# Substitutions in a nanobody against a DUF86 protein

The target is a DUF86 domain-containing protein from Chloroflexota.

Target sequence: MARETHYDLYLDAVDRLNSIIEDIRIKCAKKELDFNSKVPPKTIEVAEMLVATGLPHQINNFASTLETLYGNDIQLNN

Starting nanobody, numbered sequentially along the chain: EVQLVESGGGLVQPGGSLTLSCAASGFPITFYVLAWYRQAPGKKRELVAYIGVFGSTDYMKSVKGRFTISRDNAKNSVYLQMNSLRAEDTAVYYCAARPPATGIEYWGQGTLVTVSS

Predicted starting complex, target first:
């Protein structure tokens, strides 16, 4: 049970990060903006590296960082 | 039941193109790194291309610029577009899925690609 609980926290973190990235992609598409010009490919490579760590806290911290960096710009200018 | 099912293999002339498809069932590919491997007769299975959970890609040197891996989470599928095919690309191509922090969890049964004049 404890291992499945840790794995559930990991999956929740990955799902949250994926949702934030996909929300940015959708908002870019709606505004006819190039996702790669808004979110550099290196940023996605870091996201991939963080999920490979298996560490939910680090993944969630990065998800929050992306939400702060890109969420207000897209949310405020809709 | 968990399955990865490859399709789209066949016989093609040098310089030609093929699109390989891999349909997953029994699990969502969303949380998986997806990859294409190939194995030619008498050789070790080798990684051709992979695509990360968030769409980051990488390719073996000999296929970079000719092959493109893509994923469609809504269709639960991964693809390999193969252009400018060469005789050396002849192999059985396998779809594979792994969680990001672990080794490969699922393999397909393979689809044969033959490049011959």
């Amino acid at each position: 049970m404890a291992r499945e609980t840790h794995y559930d926290l990991y999956l929740d973190a990955v799902d949250r990060l994926n949702s934030i990235i996909e929300d940015i992609r959708i908002k870019c598409a709606k505004k006819e903006l190039d996702f790669n010009s808004k979110v550099p490919p290196k940023t996605i490579e870091v996201a991939e590296m963080l999920v490979a760590t298996g560490l939910p806290h680090q993944i969630n911290n990065f998800a929050s960082t992306l939400e702060t960096l890109y969420g207000n710009d897209i949310q405020l200018n809709n | 039941e968990v399955q990865l099912v490859e399709s789209g293999g066949g016989l093609v002339q040098p310089g030609g193109s093929l699109t390989l498809s891999c349909a997953a069932s029994g699990f969502p590919i969303t949380f998986y790194v997806l990859a294409w491997y190939r194995q030619a007769p008498g050789k070790k299975r080798e990684l051709v291309a992979y695509i990360g959970v968030f769409g980051s890609t990488d390719y073996m040197k000999s296929v970079k610029g000719r092959f493109t891996i893509s994923r469609d989470n809504a269709k639960n599928s991964v693809y390999l577009q193969m252009n400018s095919l060469r005789a050396e690309d002849t192999a059985v191509y396998y779809c594979a899925a792994r969680p990001p922090a672990t080794g490969i969890e699922y393999w397909g049964q393979g689809t044969l690609v033959t490049v011959s004049s």

All structures and binding outcomes here are computed predictions, with no affinity measurements behind them.

## Phe31 to Tyr and Pro100 to Phe

The nanobody's Phe31, in CDR1, rests on target Leu11, Val14 and Asp15, and its Pro100, in CDR3, on target Val51 and Ala52. What happens when they become Tyr and Phe?

Predicted binding is greatly reduced, so the start remains the working design. The model cannot place this mutant reliably. A large ring may not fit where proline sat, but the pair cannot show which substitution is responsible.

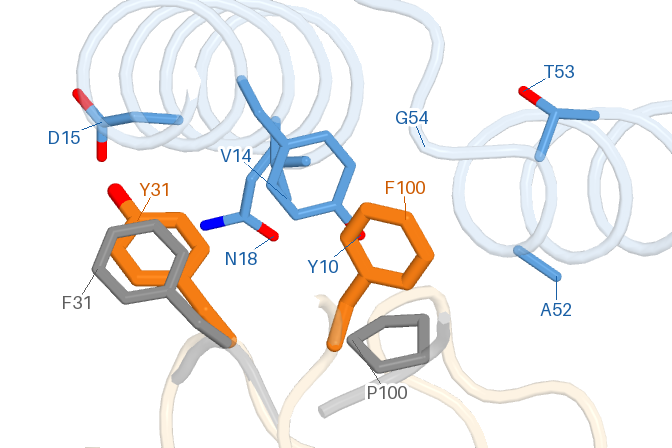
Phe31 to Tyr and Pro100 to Phe, overlaid on the earlier pose near target Val14, Asp15 and Ala52, with old side chains gray, new ones orange and target residues blue. Dashes in these pictures mark polar contacts in a single prediction; the text counts only contacts that most of the models share.

## Phe54 to Arg and Pro100 to Leu

In CDR2, Phe54 nestles among target Leu17, Asn18, Ile21, Ala47, Glu48 and Val51, with backbone hydrogen bonds to Arg25 and Glu48. How does Arg fare here, with Leu replacing the binder's Pro100 beside target Val51 and Ala52?

The mutant is a much poorer predicted binder and has no dependable pose. Burying a charge among largely nonpolar residues is probably costly, though the leucine may contribute.

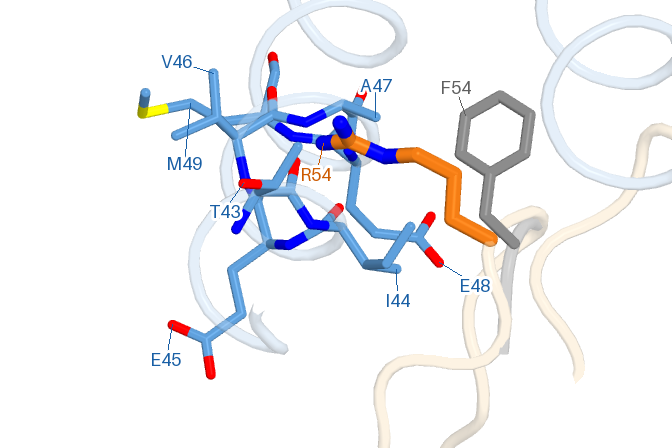
Phe54 to Arg, overlaid on the earlier pose near target Ile44, Ala47 and Glu48.

## Thr30 to Arg

Thr30, in CDR1, only grazes target Asn18. What does a long, positively charged Arg do here?

Predicted binding is greatly improved, and this mutant becomes the working design. Arg30 lies against target Asp15 and forms a salt bridge with it. The gain likely comes from reaching an acidic group that the short, neutral threonine left unused.

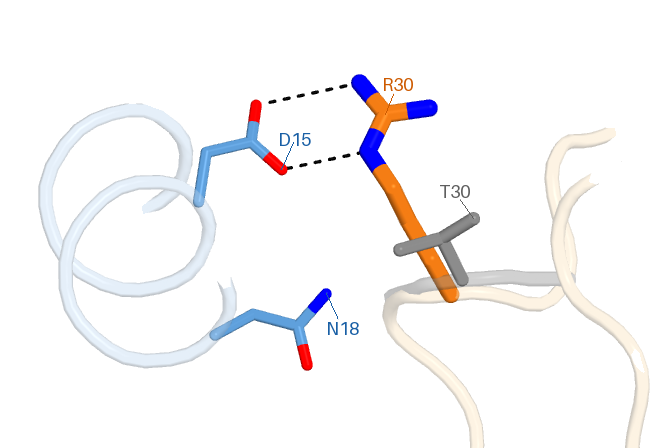
Thr30 to Arg, with target Asp15 and Asn18.

## Phe54 to Ser

The binder's Phe54 fills the space between target helices, from Val14, Leu17 and Ile21 across to Ala47 and Val51. What if it becomes a small, polar Ser?

By the model, this mutant is far less likely to bind, and no reliable pose emerges. Serine could offer the same backbone hydrogen bonds, so the loss probably reflects the missing nonpolar ring.

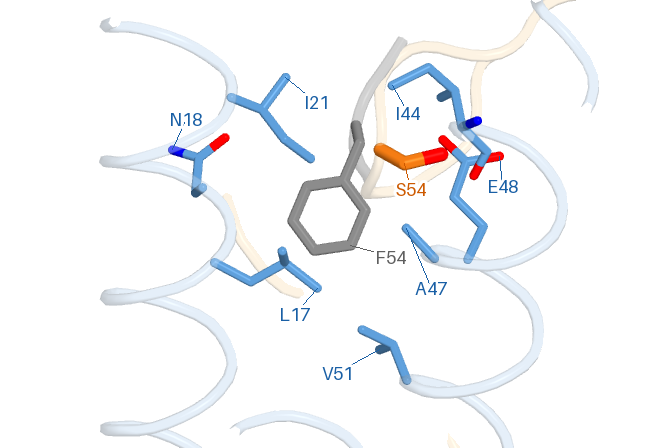
Phe54 to Ser, overlaid on the earlier pose near target Leu17, Ile21 and Val51.

## Phe31 to Tyr and Ser56 to Lys

The binder's Phe31 covers target Leu11, Val14 and Asp15, while Ser56, in CDR2, touches target Glu48 and bonds to it through the backbone. How do Tyr31 and Lys56 compare?

They make a better predicted binder, and both join the working design. Tyr31 keeps the ring's contacts and adds a hydrogen bond to target Asp15. Lys56 keeps the Glu48 interactions and reaches target Glu45, bringing positive charge to an acidic patch. Either or both could explain the gain.

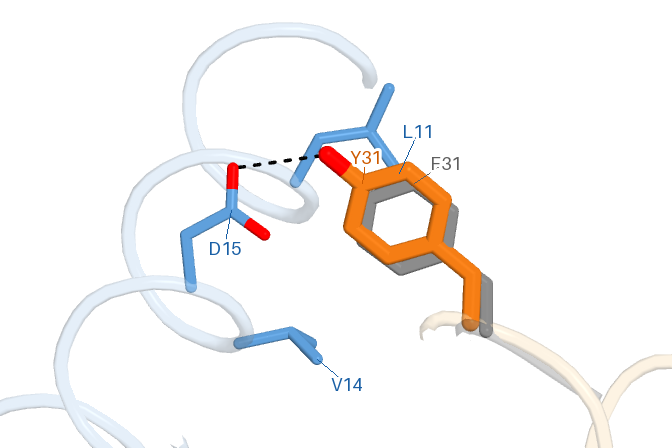
Phe31 to Tyr, with target Leu11, Val14 and Asp15.

## Lys56 to Arg

The binder's Lys56 now lies along target Glu45 and Glu48. What comes of carrying the same charge on Arg?

Predicted binding is reduced, so Lys stays. Arg56 retains the Glu45 contact and the backbone bond to Glu48 but no longer packs against Glu48. Its broad, flat tip may suit this patch less well than lysine's compact amine.

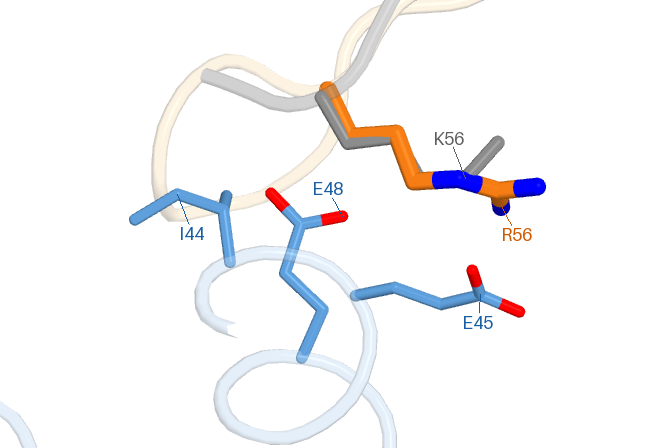
Lys56 to Arg, with target Ile44, Glu45 and Glu48.

## Phe54 to Tyr

The ring of the binder's Phe54 sits against target Leu17, Ile21, Ala47 and Val51. What does adding a hydroxyl, as Tyr, do?

It gives a far poorer predicted binder, which the model cannot position with confidence. The pocket may have neither room nor a hydrogen-bond partner for the hydroxyl.

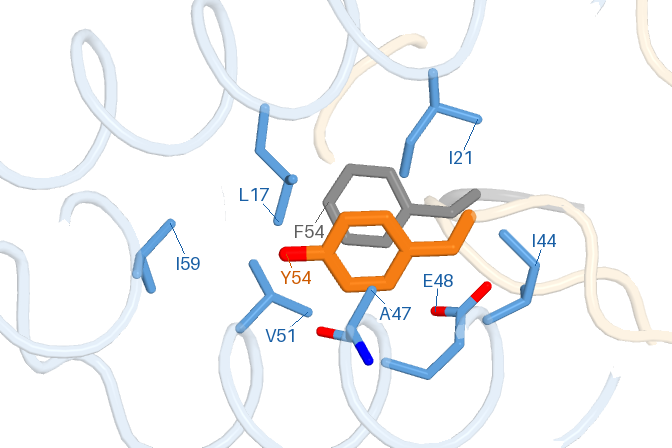
Phe54 to Tyr, overlaid on the earlier pose near target Leu17, Ile21 and Ile59.

## Phe54 to Tyr and Lys56 to Arg

In the working design, Phe54 occupies that pocket and Lys56 meets target Glu45 and Glu48. What happens when Tyr54 and Arg56 come together?

Predicted binding is sharply reduced. The nanobody adopts a different pose, in which Tyr54 touches target Asp8, Leu11, Asp12 and Asp15. Target Asp8 takes a hydrogen bond from Tyr54 and a salt bridge from Arg56. These polar contacts apparently cannot make up for leaving the pocket.

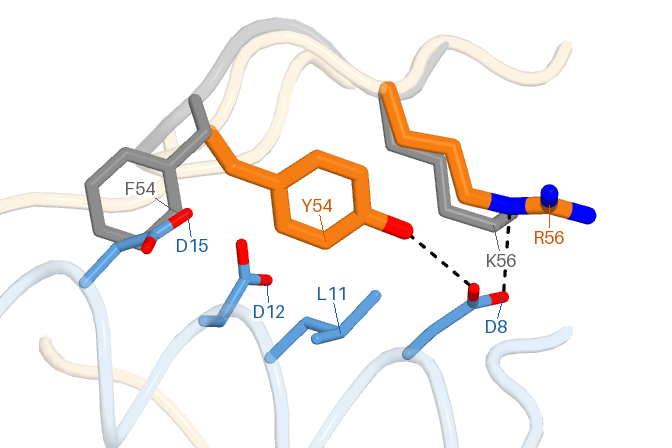
Phe54 to Tyr and Lys56 to Arg near target Asp8, Leu11 and Asp12, with the earlier binder overlaid on the mutant's pose.

## Gly52 to Arg and Gly55 to Ile

In CDR2, Gly52 just brushes target Glu48, and Gly55 gives it a backbone hydrogen bond. How does the loop respond to Arg52 and Ile55?

The model finds binding much less likely and settles on no trustworthy pose. Glycine permits tight turns and close approach, so either side chain might distort the loop or crowd the target.

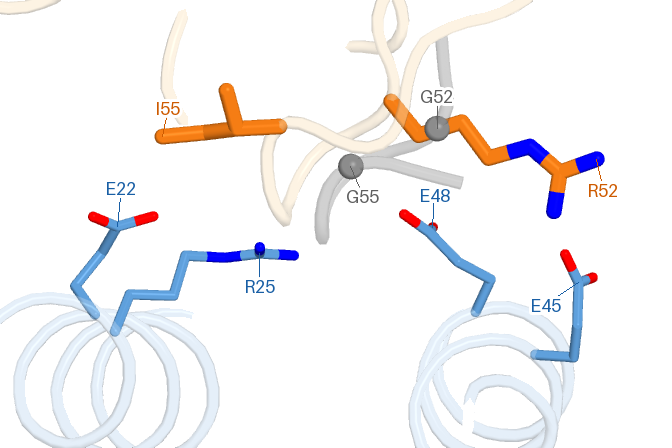
Gly52 to Arg and Gly55 to Ile, with target Glu22, Arg25, Glu45 and Glu48.

## Phe54 to Val and Gly55 to Arg

The binder's Phe54 fills the pocket, and both it and Gly55 bond to target Glu48 through the backbone. What of Val54 with Arg55?

This mutant is a poorer predicted binder. Val54 keeps the backbone bonds and most pocket contacts but loses target Val51. Arg55 keeps its backbone bond and forms a salt bridge with target Glu22, yet sits near the positive target Arg25. An underfilled pocket, charge repulsion or both may outweigh the new bridge.

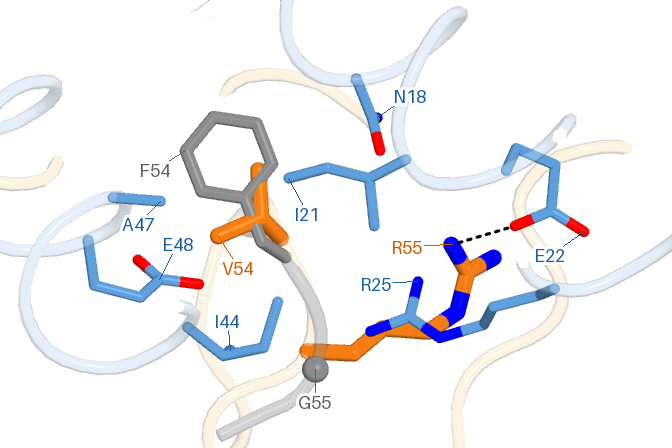
Phe54 to Val and Gly55 to Arg, with target Ile21, Glu22, Arg25 and Glu48.

## Pro100 to Asn

The binder's Pro100 leans on target Val51 and Ala52. How does a polar Asn fare there?

Predicted binding is reduced. Asn100 touches the same residues, so the contacts do not explain the result. Proline's rigidity or nonpolar surface may be what matters.

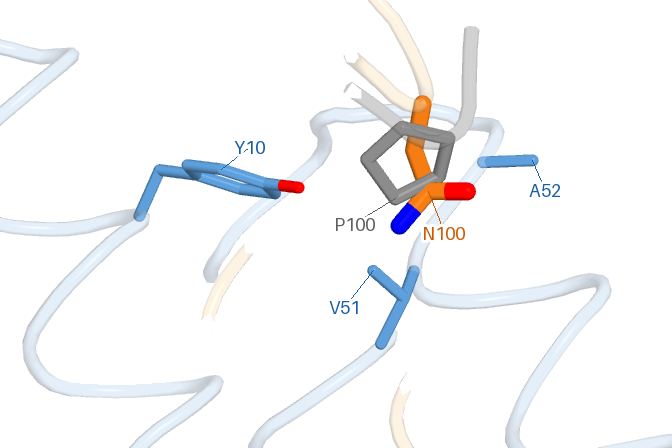
Pro100 to Asn, with target Tyr10, Val51 and Ala52.

## Tyr31 to Asn

The binder's Tyr31 spans target Leu11, Val14 and Asp15, hydrogen bonding to the last. What follows from substituting Asn?

Binding becomes less likely, by the model. Asn31 hydrogen bonds to target Asp15 and Asn18, and the binder's Arg30 gains bonds to target Asn18 and Ser19. However, position 31 loses target Leu11, and Pro100 loses target Ala52. Nonpolar packing seems worth more here than the added hydrogen bonds.

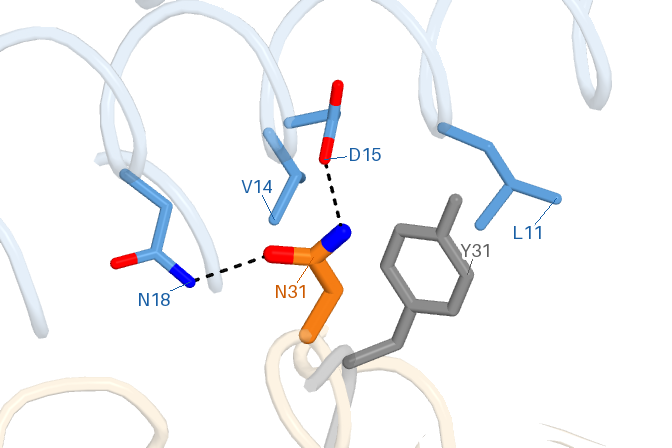
Tyr31 to Asn, with target Leu11, Val14, Asp15 and Asn18.

## Pro100 to Trp

What if the binder's Pro100, set against target Val51 and Ala52, becomes a large aromatic Trp?

The result is a much poorer predicted binder. Trp100 leaves those residues for target Tyr7, Tyr10 and Gly54, while the binder's Ala101 gains a hydrogen bond between its backbone and that of target Ala52. The indole is probably too large for proline's site, and its new contacts do not appear to compensate.

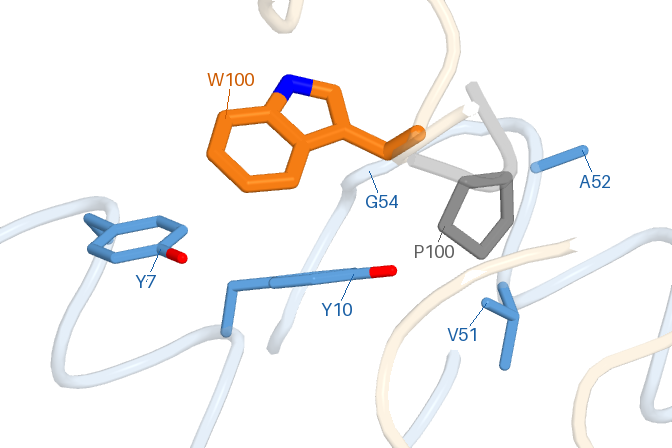
Pro100 to Trp near target Tyr7, Tyr10, Val51 and Ala52, with the earlier binder overlaid on the mutant's pose.

## Phe54 to Val and Pro100 to Asp

The binder's Phe54 and Pro100 both touch target Val51, one from the pocket and the other beside target Ala52. How do Val54 and Asp100 perform?

Predicted binding is greatly reduced, and the pose is uncertain. Less pocket filling and a charge against a nonpolar patch may compound each other.

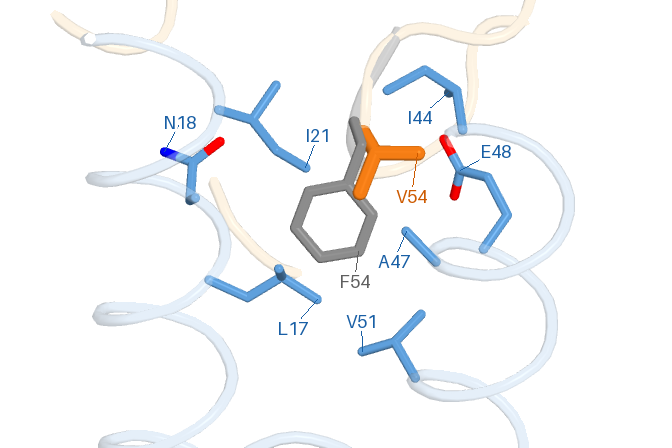
Phe54 to Val, overlaid on the earlier pose near target Leu17, Ile21 and Val51.

## Tyr31 to Lys

The binder's Tyr31 contacts target Leu11 and Val14 as well as the acidic Asp15. What does a positive Lys do here?

The mutant is far less likely to bind, according to the model, which finds no firm placement for it. Lysine could in principle pair with Asp15, but the binder's Arg30 already does, and the ring's broad packing surface is probably missed.

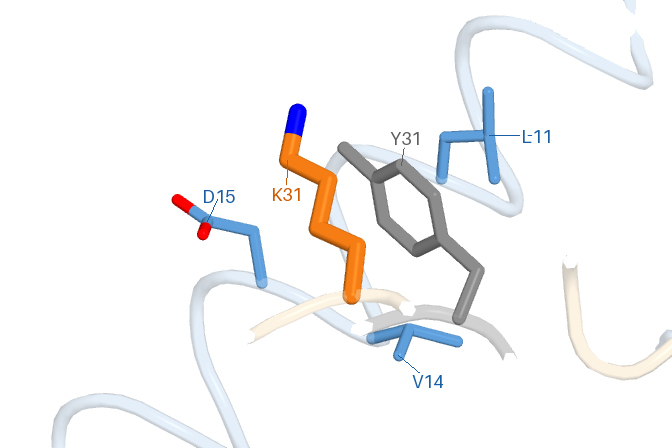
Tyr31 to Lys, with target Leu11, Val14 and Asp15.

## Arg30 to Tyr and Pro100 to Ala

The binder's Arg30 forms a salt bridge with target Asp15, and its Pro100 meets target Val51 and Ala52. How do Tyr30 and Ala100 compare?

They give a poorer predicted binder. Tyr30 touches target Val14 and Asp15 and bonds to the backbone of Leu11, but the salt bridge is gone and the binder's Tyr31 loses its hold on Asp15. Ala100 reaches only target Val51. Losses at either site could be responsible.

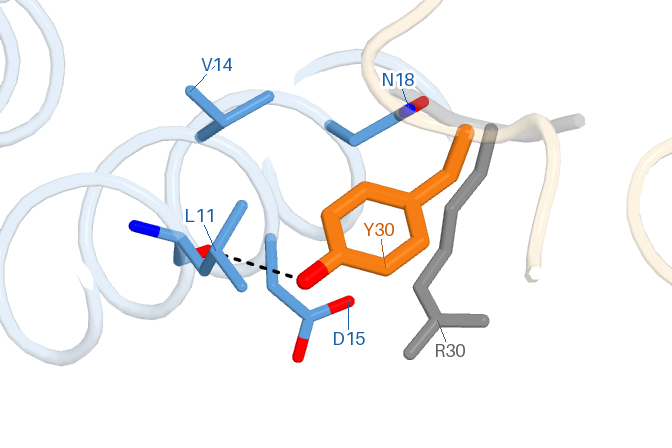
Arg30 to Tyr, with target Leu11, Val14 and Asp15.

## Pro99 to Phe

Pro99, in CDR3, makes no consistent contact with the target. What happens with Phe in its place?

Predicted binding is improved, and Phe99 enters the working design. Its ring settles against target Tyr7, Tyr10 and Leu11, and the binder's Ala101 now also touches Tyr10. The likely benefit is covering an aromatic, nonpolar patch while the binder's Pro100 keeps its own contacts.

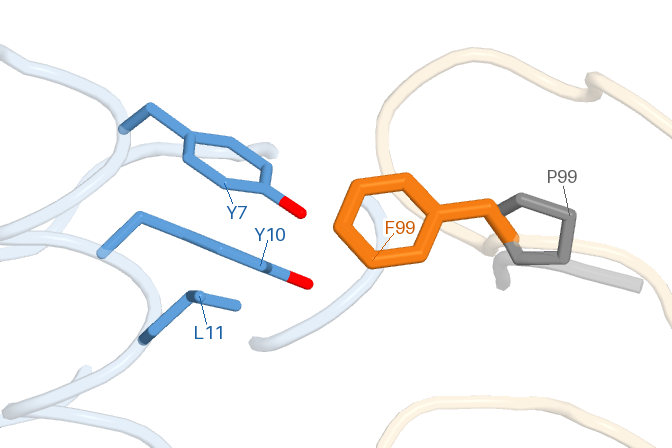
Pro99 to Phe, with target Tyr7, Tyr10 and Leu11.

## Phe99 to Tyr

With the binder's Phe99 lying against target Tyr7, Tyr10 and Leu11, what does a change to Tyr bring?

Predicted binding is reduced, so Phe stays. Tyr99 contacts only target Tyr10, perhaps because accommodating the hydroxyl shifts the ring off the rest of the patch.

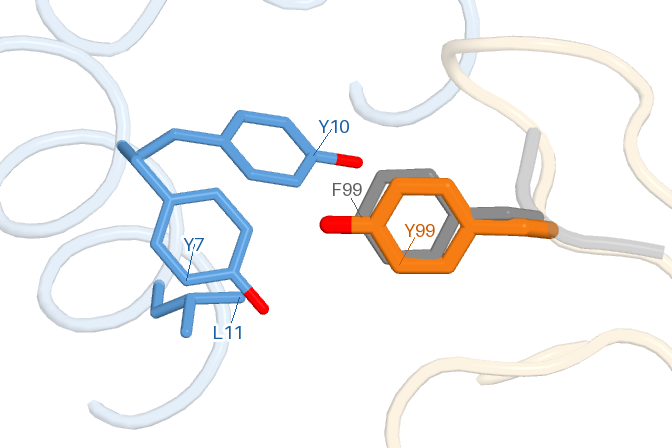
Phe99 to Tyr, with target Tyr7, Tyr10 and Leu11.

## What the target wants from a binder

The best design in the series carries Thr30 to Arg, Phe31 to Tyr, Ser56 to Lys and Pro99 to Phe. It is a far better predicted binder than the start, with a confidently modelled interface.

Its sequence: EVQLVESGGGLVQPGGSLTLSCAASGFPIRYYVLAWYRQAPGKKRELVAYIGVFGKTDYMKSVKGRFTISRDNAKNSVYLQMNSLRAEDTAVYYCAARFPATGIEYWGQGTLVTVSS

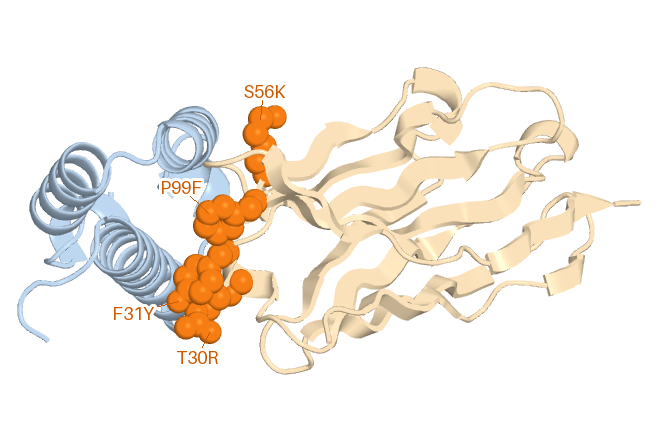
The whole final complex, with the target pale blue, the binder pale orange and side chains that differ from the start as orange spheres.

In CDR2, the predictions favor Phe54 in the pocket lined by target Leu17, Ile21, Ala47 and Val51. Around it, the backbone of binder residues 53 to 56 hydrogen bonds to target Glu48. Keeping glycine at 52 and 55 looks prudent, although neither is changed alone, and Lys is preferred to Arg at 56.

In CDR1, they favor Arg30 to pair with target Asp15, and an aromatic ring at 31 over target Leu11 and Val14, where Tyr can also bond to Asp15. In CDR3, they favor Phe99 against target Tyr7, Tyr10 and Leu11, and a compact Pro100 on target Val51 and Ala52.

The predictions argue against shrinking or charging binder position 54, adding a hydroxyl to the rings at 54 or 99, removing the ring at 31, and putting bulky or polar residues at 100. New polar contacts tend not to improve predicted binding when they come at the cost of this nonpolar packing.